# Swaps in a 73-residue minibinder against a Bacillus RNase H type-1 domain-containing protein

## The covered surface and the starting template

The minibinder covered a patch built from one target strand, the loop leading into it and a nearby helix. The target was an RNase H type-1 domain-containing protein from Bacillus. All structures and all effects on binding given here were computed by prediction models; none was measured at the bench.

Target sequence: MASINGIEIKTYTIKRGHEGEPLQQAVVYIDGKKAGYISDGDWGGPMVLSFSNYDLTVIKQRLFAYAKHENFISSMSGDIEMLFALLLGYVNLEKVYKKNSKKNKDFILLVVGLRENYLKGWSINSELVYWKLENYDQKDLNNFIKKIKKSEGCSEVIMFQKQKDFHISTHDFIRI

Starting design: GFIEEDGYYVYITAVEPDKDKDGNPVLVVETEVYDAKTKKFAIALVERVPAPDGKLSKSMEKEIRAKLLAILN

Co-folded model of the target and the binder:
Amino acid sequence: MASINGIEIKTYTIKRGHEGEPLQQAVVYIDGKKAGYISDGDWGGPMVLSFSNYDLTVIKQRLFAYAKHENFISSMSGDIEMLFALLLGYVNLEKVYKKNSKKNKDFILLVVGLRENYLKGWSINSELVYWKLENYDQKDLNNFIKKIKKSEGCSEVIMFQKQKDFHISTHDFIRI
Amino acid sequence: GFIEEDGYYVYITAVEPDKDKDGNPVLVVETEVYDAKTKKFAIALVERVPAPDGKLSKSMEKEIRAKLLAILN
Repeated sequence: MASINGIEIKTYTIKRGHEGEPLQQAVVYIDGKKAGYISDGDWGGPMVLSFSNYDLTVIKQRLFAYAKHENFISSMSGDIEMLFALLLGYVNLEKVYKKNSKKNKDFILLVVGLRENYLKGWSINSELVYWKLENYDQKDLNNFIKKIKKSEGCSEVIMFQKQKDFHISTHDFIRI
Repeated sequence: GFIEEDGYYVYITAVEPDKDKDGNPVLVVETEVYDAKTKKFAIALVERVPAPDGKLSKSMEKEIRAKLLAILN
């Protein structure tokens, strides 16, 4: 599944809530090691986080570094729920990519970095703006990206040309 | 709506109601563009537009089409 700076959601599980209702959980990994889980809030409350303090600090730092790099920072001032919602957004966009890339091997997904957007709870990916493209050579693609940045008023565009591109690693995070 | 302009066909292929983070009505709009000569897919955009009355107006359709054609030209 999609990952950001080594933070990955690999599996969903279902647990029982306080009244026996099914609640979804997602297991979170740091660099391939299970770190904990996030789940639906019981009684419709906030997201439940089950991590050590150390692991949660690492997760927050790595997701925040990405959100800062992509100019989400004004919408995501350290709210861990919003940072997880961004990761879940990319998990859902990976599903869009898989569906479209089966039809066309040259399929490209461009995601616009969203200023002033935030994600809340589990319902998240509808806030991302994205473009579907096919069969562009590199020169035409670079020119098209420049036009998209102007049209959307953004400094960053994220390109997915292969399934592996959903394993996101920011330049600043790797070099530290 | 279908329109041929500047050698492209522009279709609004999906309009789905939704709400923004504050609960205000929006529409999730997918627009597809095809080369009018070859009939092949060129680009698509998925975006959210404000919709206080829950409907996609003709002026919004015109703005979406103009945006896509400007990017293609």

At the centre of the patch lay target Trp131, flanked by Tyr130 and Lys132 on the strand and by Phe144 and Lys147 on the helix. Binder strand 4 paired with the target strand through the backbones of Ala44 and Val46, while Ile43, Leu45, Leu68 and Ile71 packed against Trp131. Charged binder residues worked at the rim: Glu30 with Lys132, and Lys67 with Glu152. Each trial was compared with the template, the best design so far, and its swaps were carried forward only if it ranked better.

## Trial 1: L68Q

Leu68, on binder helix 1, packed against target Trp131. Replacing it with glutamine brought a predicted loss, and the template stood. The variant settled into no reliable pose, so its contacts cannot be described. A likely reason is that glutamine's polar end suits the broad aromatic face of Trp131 less well than leucine.

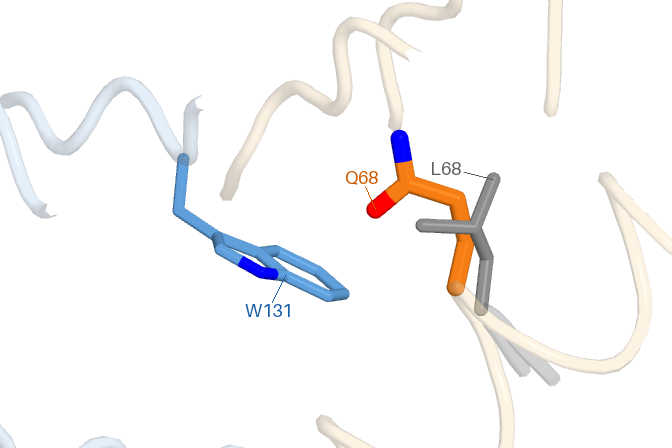
L68Q beside target Trp131, with the old side chain in gray, the new one in orange and the target residue in blue. These views use one predicted model apiece and draw its polar contacts as dashes; the text goes by what most predictions agree on, which may be fewer bonds.

## Trial 2: K21L/R48Y/K67L

Lys21, in a binder loop, had no steady contact. Arg48, on strand 4, packed on target Ser126 and Glu127, and its side chain hydrogen-bonded to the backbone of Ser126. Lys67, on helix 1, packed on Trp131 and formed a salt bridge with Glu152. Together the three swaps gave a predicted loss. No dependable pose emerged. Leucine cannot pair with Glu152, which may have contributed, but the swaps were not separated.

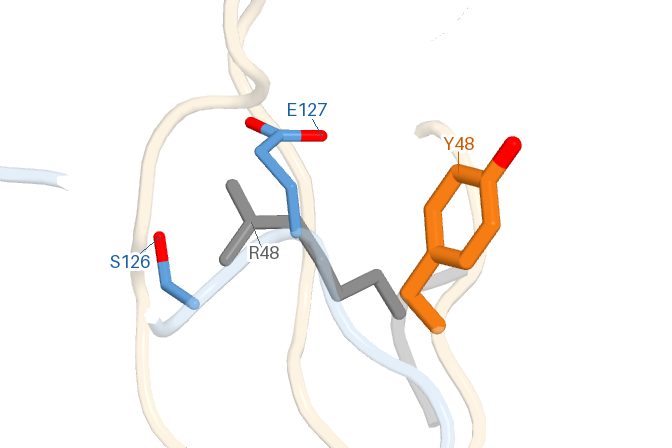
R48Y laid onto the earlier design's pose, near target Ser126 and Glu127.

## Trial 3: E30Q/L45A/R48Q

Glu30, on strand 3, formed a salt bridge with target Lys132; Leu45, on strand 4, packed on Trp131; Arg48 held Ser126 and Glu127 as before. The result was again a predicted loss, with the new contacts left unresolved. Alanine offers Trp131 much less surface than leucine, a plausible part of the cause, though any of the three swaps could have mattered.

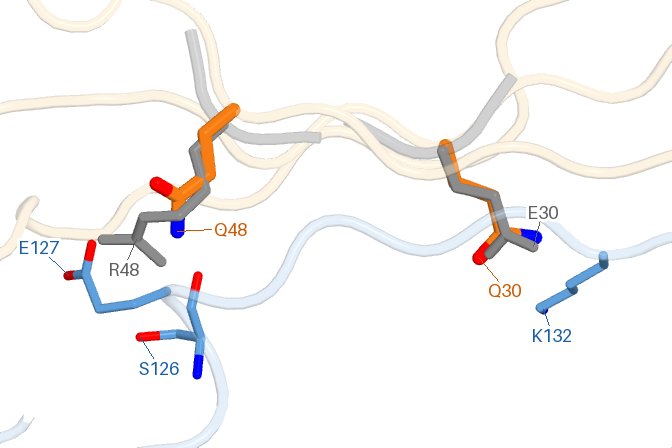
R48Q and E30Q laid onto the earlier design's pose, near target Ser126, Glu127 and Lys132.

## Trial 4: E30Q/I43M/A44V

Glu30 again gave up its charge opposite Lys132. Ile43 packed on target Trp131 and Leu133, and Ala44 packed on Lys132 while pairing with it backbone to backbone; both sit on strand 4. A predicted loss followed, and the model was not sure where the variant sat. Neutral glutamine cannot keep the salt bridge to Lys132, which probably did not help, but the trial does not single out that swap.

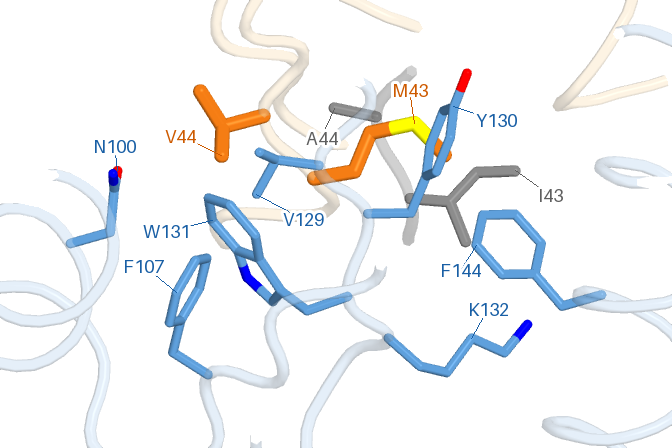
I43M and A44V near target Asn100, Phe107, Val129, Tyr130, Trp131, Lys132 and Phe144.

## Trial 5: E30D/V46A/K67R

Here the charges at positions 30 and 67 were kept, opposite Lys132 and Glu152, while the side chains changed. Val46, on strand 4, packed on target Tyr130 and paired with its backbone. The combination still produced a predicted loss, without a trustworthy pose. Since both charges survived, charge alone was evidently not enough; alanine's smaller surface against Tyr130 is one possible reason.

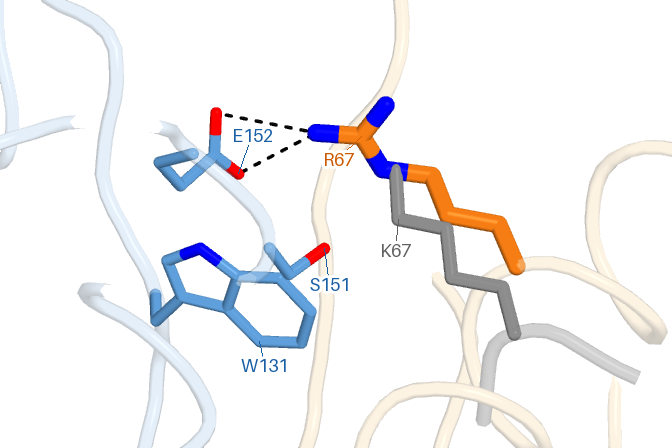
K67R near target Trp131, Ser151 and Glu152.

## Trial 6: D18R

Asp18, on binder strand 2, had no steady target contact. Changing it to arginine gave a large predicted gain, and D18R entered the template. Arg18 now packed on target Glu127 and formed a salt bridge with it, while Arg48 lost its contacts with Ser126. The likely reason is charge: a positive side chain replaced a negative one near an acidic residue.

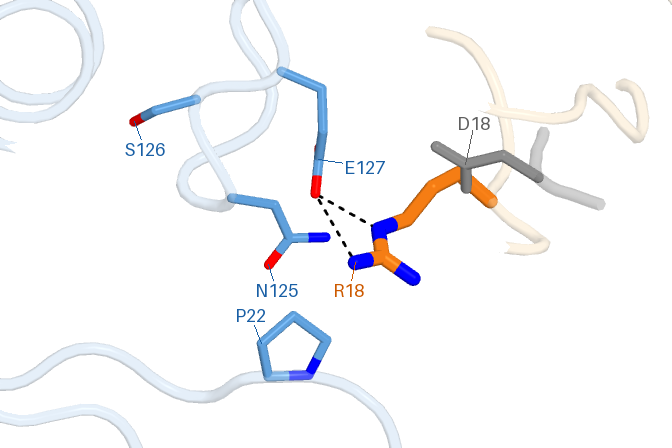
D18R near target Pro22, Asn125, Ser126 and Glu127.

## Trial 7: V26I/E47S/I71V

Val26, on strand 3, had no steady contact, and Glu47, on strand 4, only grazed target Val129. Ile71, on helix 1, packed on Trp131, Phe144, Lys147 and Ile148, and its backbone hydrogen-bonded to Lys147. The outcome was a predicted loss. Val71 kept all four packing partners but not the backbone bond, and Arg18 no longer packed on Glu127. Those lost contacts may explain the drop, though not which swap caused it.

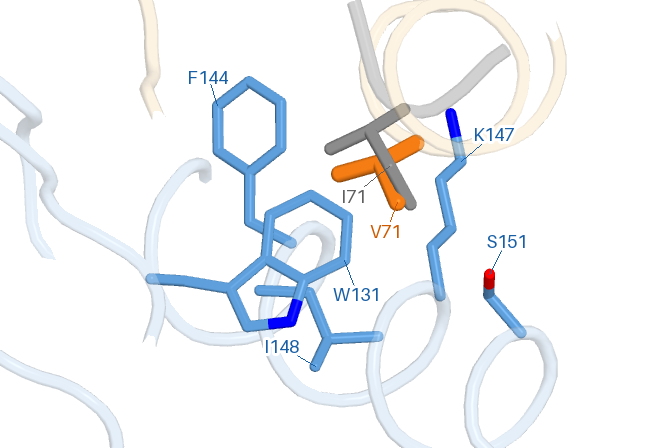
I71V near target Trp131, Phe144, Lys147, Ile148 and Ser151.

## Trial 8: K21D/A44K/I71A

Lys21 lightly touched target Lys120, Ala44 lay against Lys132 with its backbone paired there, and Ile71 filled the space by Trp131 and Phe144. This set brought a large predicted loss and no firm pose. Lysine at 44 would put like charge beside Lys132, a reasonable suspect, but the other two swaps may have weighed as much.

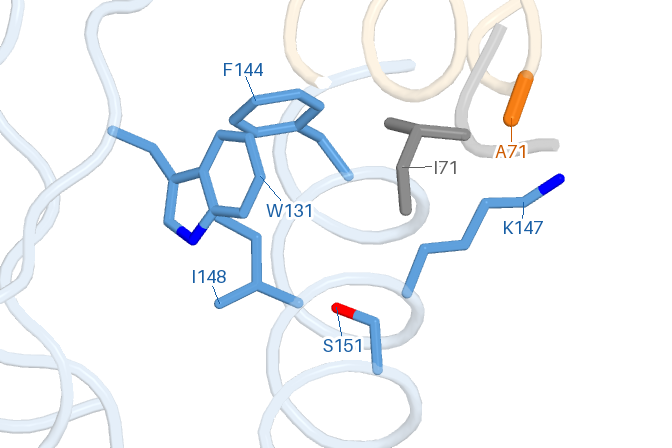
I71A near target Trp131, Phe144, Lys147, Ile148 and Ser151.

## Trial 9: L45M

Leu45 packed on Trp131 from the middle of strand 4. Methionine in its place, the only change, meant a large predicted loss. Where the new side chain went could not be established. Both residues are hydrophobic, so polarity does not account for the result; methionine's different shape and greater flexibility may have suited this spot poorly.

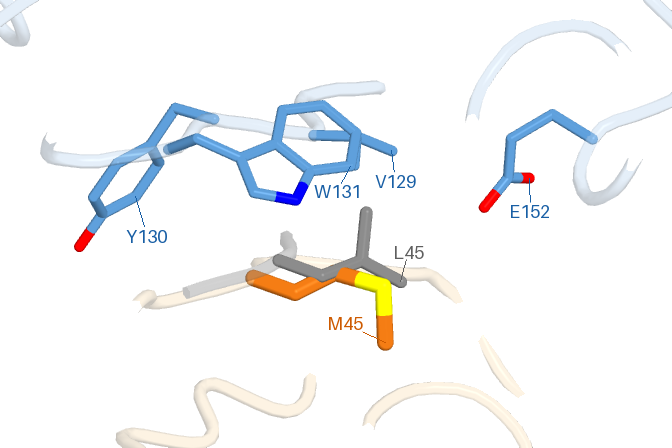
L45M near target Val129, Tyr130, Trp131 and Glu152.

## Trial 10: K67N

Lys67 packed on Trp131 and formed a salt bridge with Glu152. Asparagine, tested alone, caused a large predicted loss, again without a well-defined pose. Asparagine is shorter and uncharged, so it probably could not replace the pairing with Glu152.

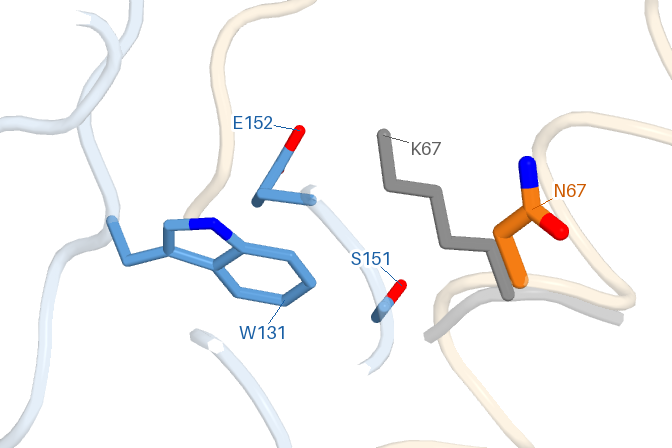
K67N laid onto the earlier design's pose, near target Trp131, Ser151 and Glu152.

## Trial 11: K21H/V28D/N73S

Lys21 and Asn73 made only light contacts, with target Lys120 and Lys147 respectively, while Val28, on strand 3, packed on Glu127. The three swaps together led to a large predicted loss, and their contacts stayed undefined. Aspartate at 28 would face Glu127 with like charge, which is the clearest chemical objection, though it was not tested alone.

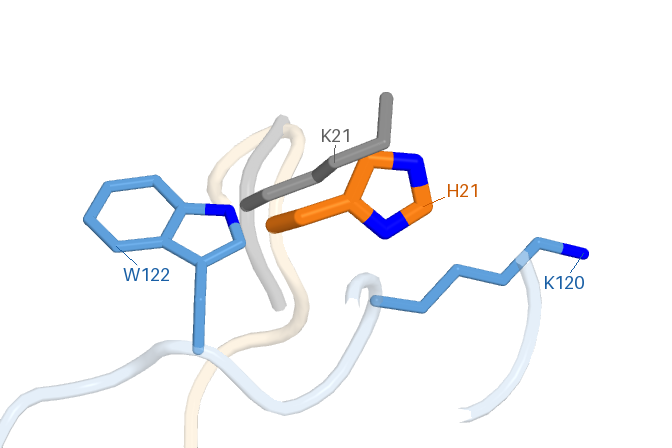
K21H laid onto the earlier design's pose, near target Lys120 and Trp122.

## Trial 12: V26I/K39G/I71V

V26I and I71V returned, now with K39G in place of E47S. Val26 and Lys39, the latter in a loop, had no steady contact; Ile71 packed on the Trp131 and Phe144 region and bonded to Lys147 through its backbone. This time there was a large predicted gain, and all three swaps joined D18R in the template. Ile26 grazed Ser126, Gly39 touched nothing, and Val71 kept Trp131, Phe144 and Lys147. Arg48 gained a hydrogen bond to Asn117, while Arg18 lost its packing on Glu127 and Ile43 its packing on Leu133. These mixed changes do not explain so large a gain, and no single swap can be credited.

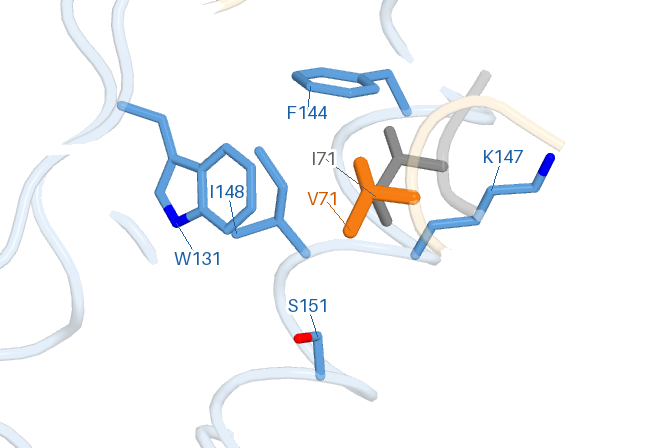
I71V near target Trp131, Phe144, Lys147, Ile148 and Ser151.

## Trial 13: D20E

Asp20, on strand 2, lightly touched target Gly121 and Ser123. Lengthening it to glutamate cost a large predicted loss. Glu20 grazed Lys120 instead, binder Lys21 formed a salt bridge with target Glu81, and Arg48 lost its bond to Asn117. The extra length may have disturbed this loop region, but the contacts only partly account for the size of the drop.

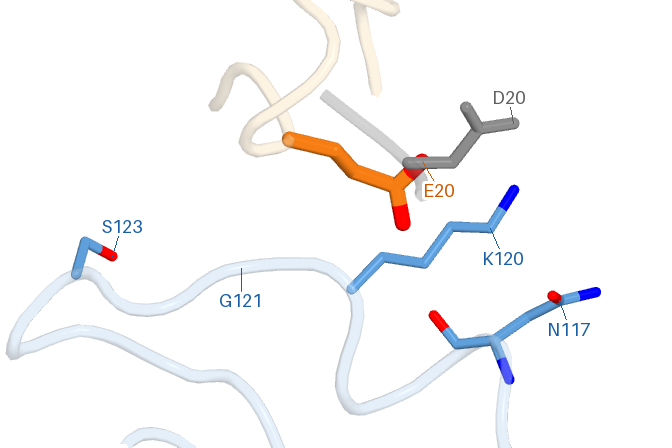
D20E near target Asn117, Lys120, Gly121 and Ser123.

## Trial 14: E16R/P17K/I43T

Glu16 and Pro17, on strand 2, had no steady contact; Ile43 packed on target Trp131 and Phe144. The trio gave a large predicted loss, and the complex could not be placed with confidence. Threonine is smaller and more polar than isoleucine, so it probably served the two aromatic residues less well, although the strand 2 swaps may also have contributed.

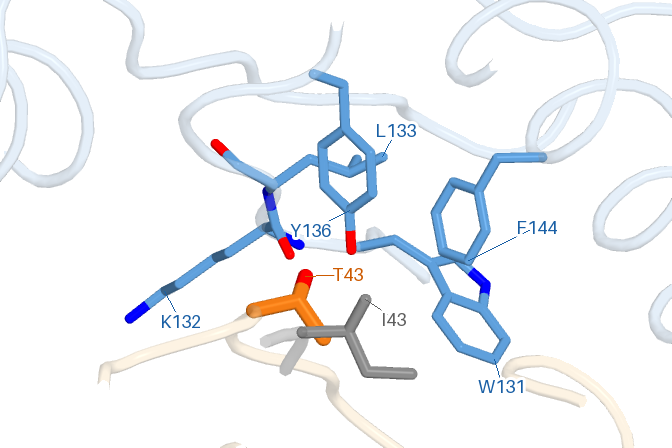
I43T laid onto the earlier design's pose, near target Trp131, Lys132, Leu133, Tyr136 and Phe144.

## Trial 15: K21D

In the current template Lys21 packed on target Gly121 and paired with it backbone to backbone. Aspartate alone produced a predicted loss. Asp21 made only light contacts with Gly121, Trp122 and Ser123, and the backbone pairing was gone; losing that anchor is the likeliest reason.

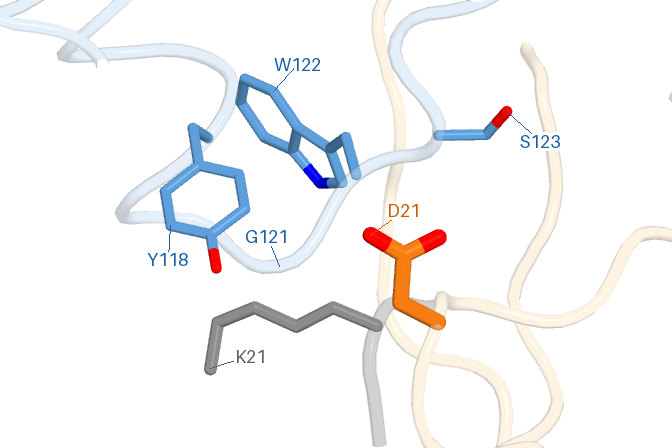
K21D near target Tyr118, Gly121, Trp122 and Ser123.

## Trial 16: E47D/R48P/A70L

Glu47 grazed Val129, and Ala70, on helix 1, grazed Lys147. Arg48 did much more: its side chain hydrogen-bonded to Asn117 and to the backbones of Asn117, Lys120 and Glu127, and it packed on Trp122. The swaps brought a large predicted loss, and the binder shifted on the target. Asp47 formed a salt bridge with Arg115, Pro48 packed on Arg115, Glu127 and Val129, and Leu70 packed on Ser151, but Lys67 came close to the like-charged Arg115. Proline cannot supply arginine's side-chain hydrogen bonds, probably a substantial part of the cost.

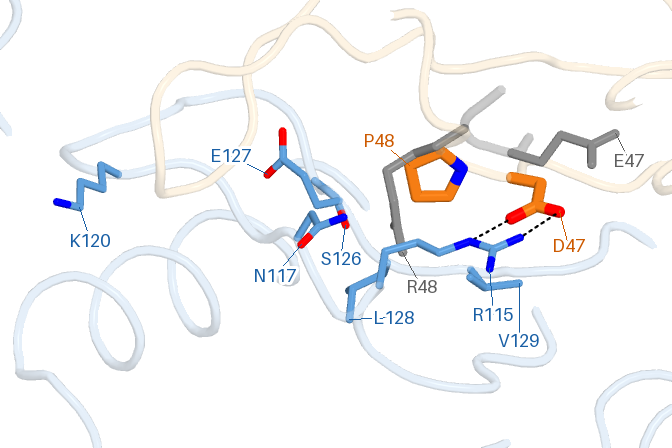
R48P and E47D near target Arg115, Asn117, Lys120, Ser126, Glu127, Leu128 and Val129.

## The final design

The best design was the template from Trial 12, carrying D18R/V26I/K39G/I71V. Against the starting design it showed a large predicted gain.

Final design: GFIEEDGYYVYITAVEPRKDKDGNPILVVETEVYDAKTGKFAIALVERVPAPDGKLSKSMEKEIRAKLLAVLN

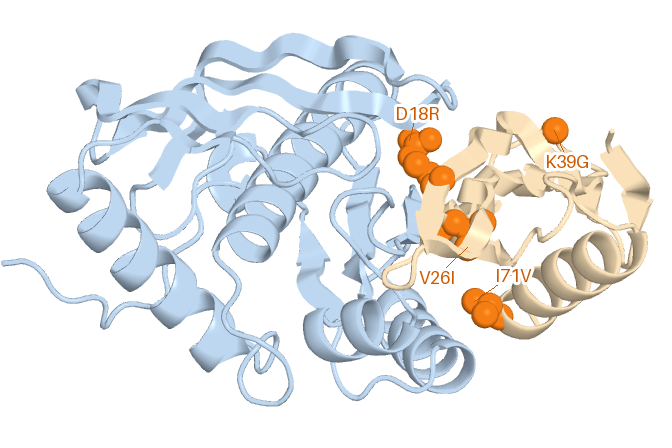
The whole final complex, target in pale blue and binder in pale orange, with the side chains that differ from the start as orange spheres.

## What this target wants from a binder

The predictions favor a hydrophobic centre against target Trp131. Leucine did best at 45 and 68: methionine at 45 and glutamine at 68 each failed alone. Isoleucine at 43 also looked preferable to methionine or threonine, though both were tried only in company. Position 71 accepted valine in the final design, while alanine appeared only in a losing combination. Along the paired strand, small Ala44 and Val46 were worth keeping, with the same caution.

At the rim, the predictions favor charge matched to the target. Lys67 suited Glu152, and asparagine there was costly on its own. Glu30 suited Lys132, but its replacements were never isolated. Arginine at 18 helped near Glu127, although in the final design it packed on Asn125 and Ser126 instead. Arg48 was best left to hydrogen-bond with the loop around Asn117 and Lys120; tyrosine, glutamine and proline all sat in losing sets. Near that loop, Lys21 and Asp20 tolerated little: aspartate at 21 and glutamate at 20 each lost alone.

What to avoid, then, is polar or poorly fitting side chains against Trp131, lost charge opposite Glu152 and, more tentatively, acidic residues facing Glu127.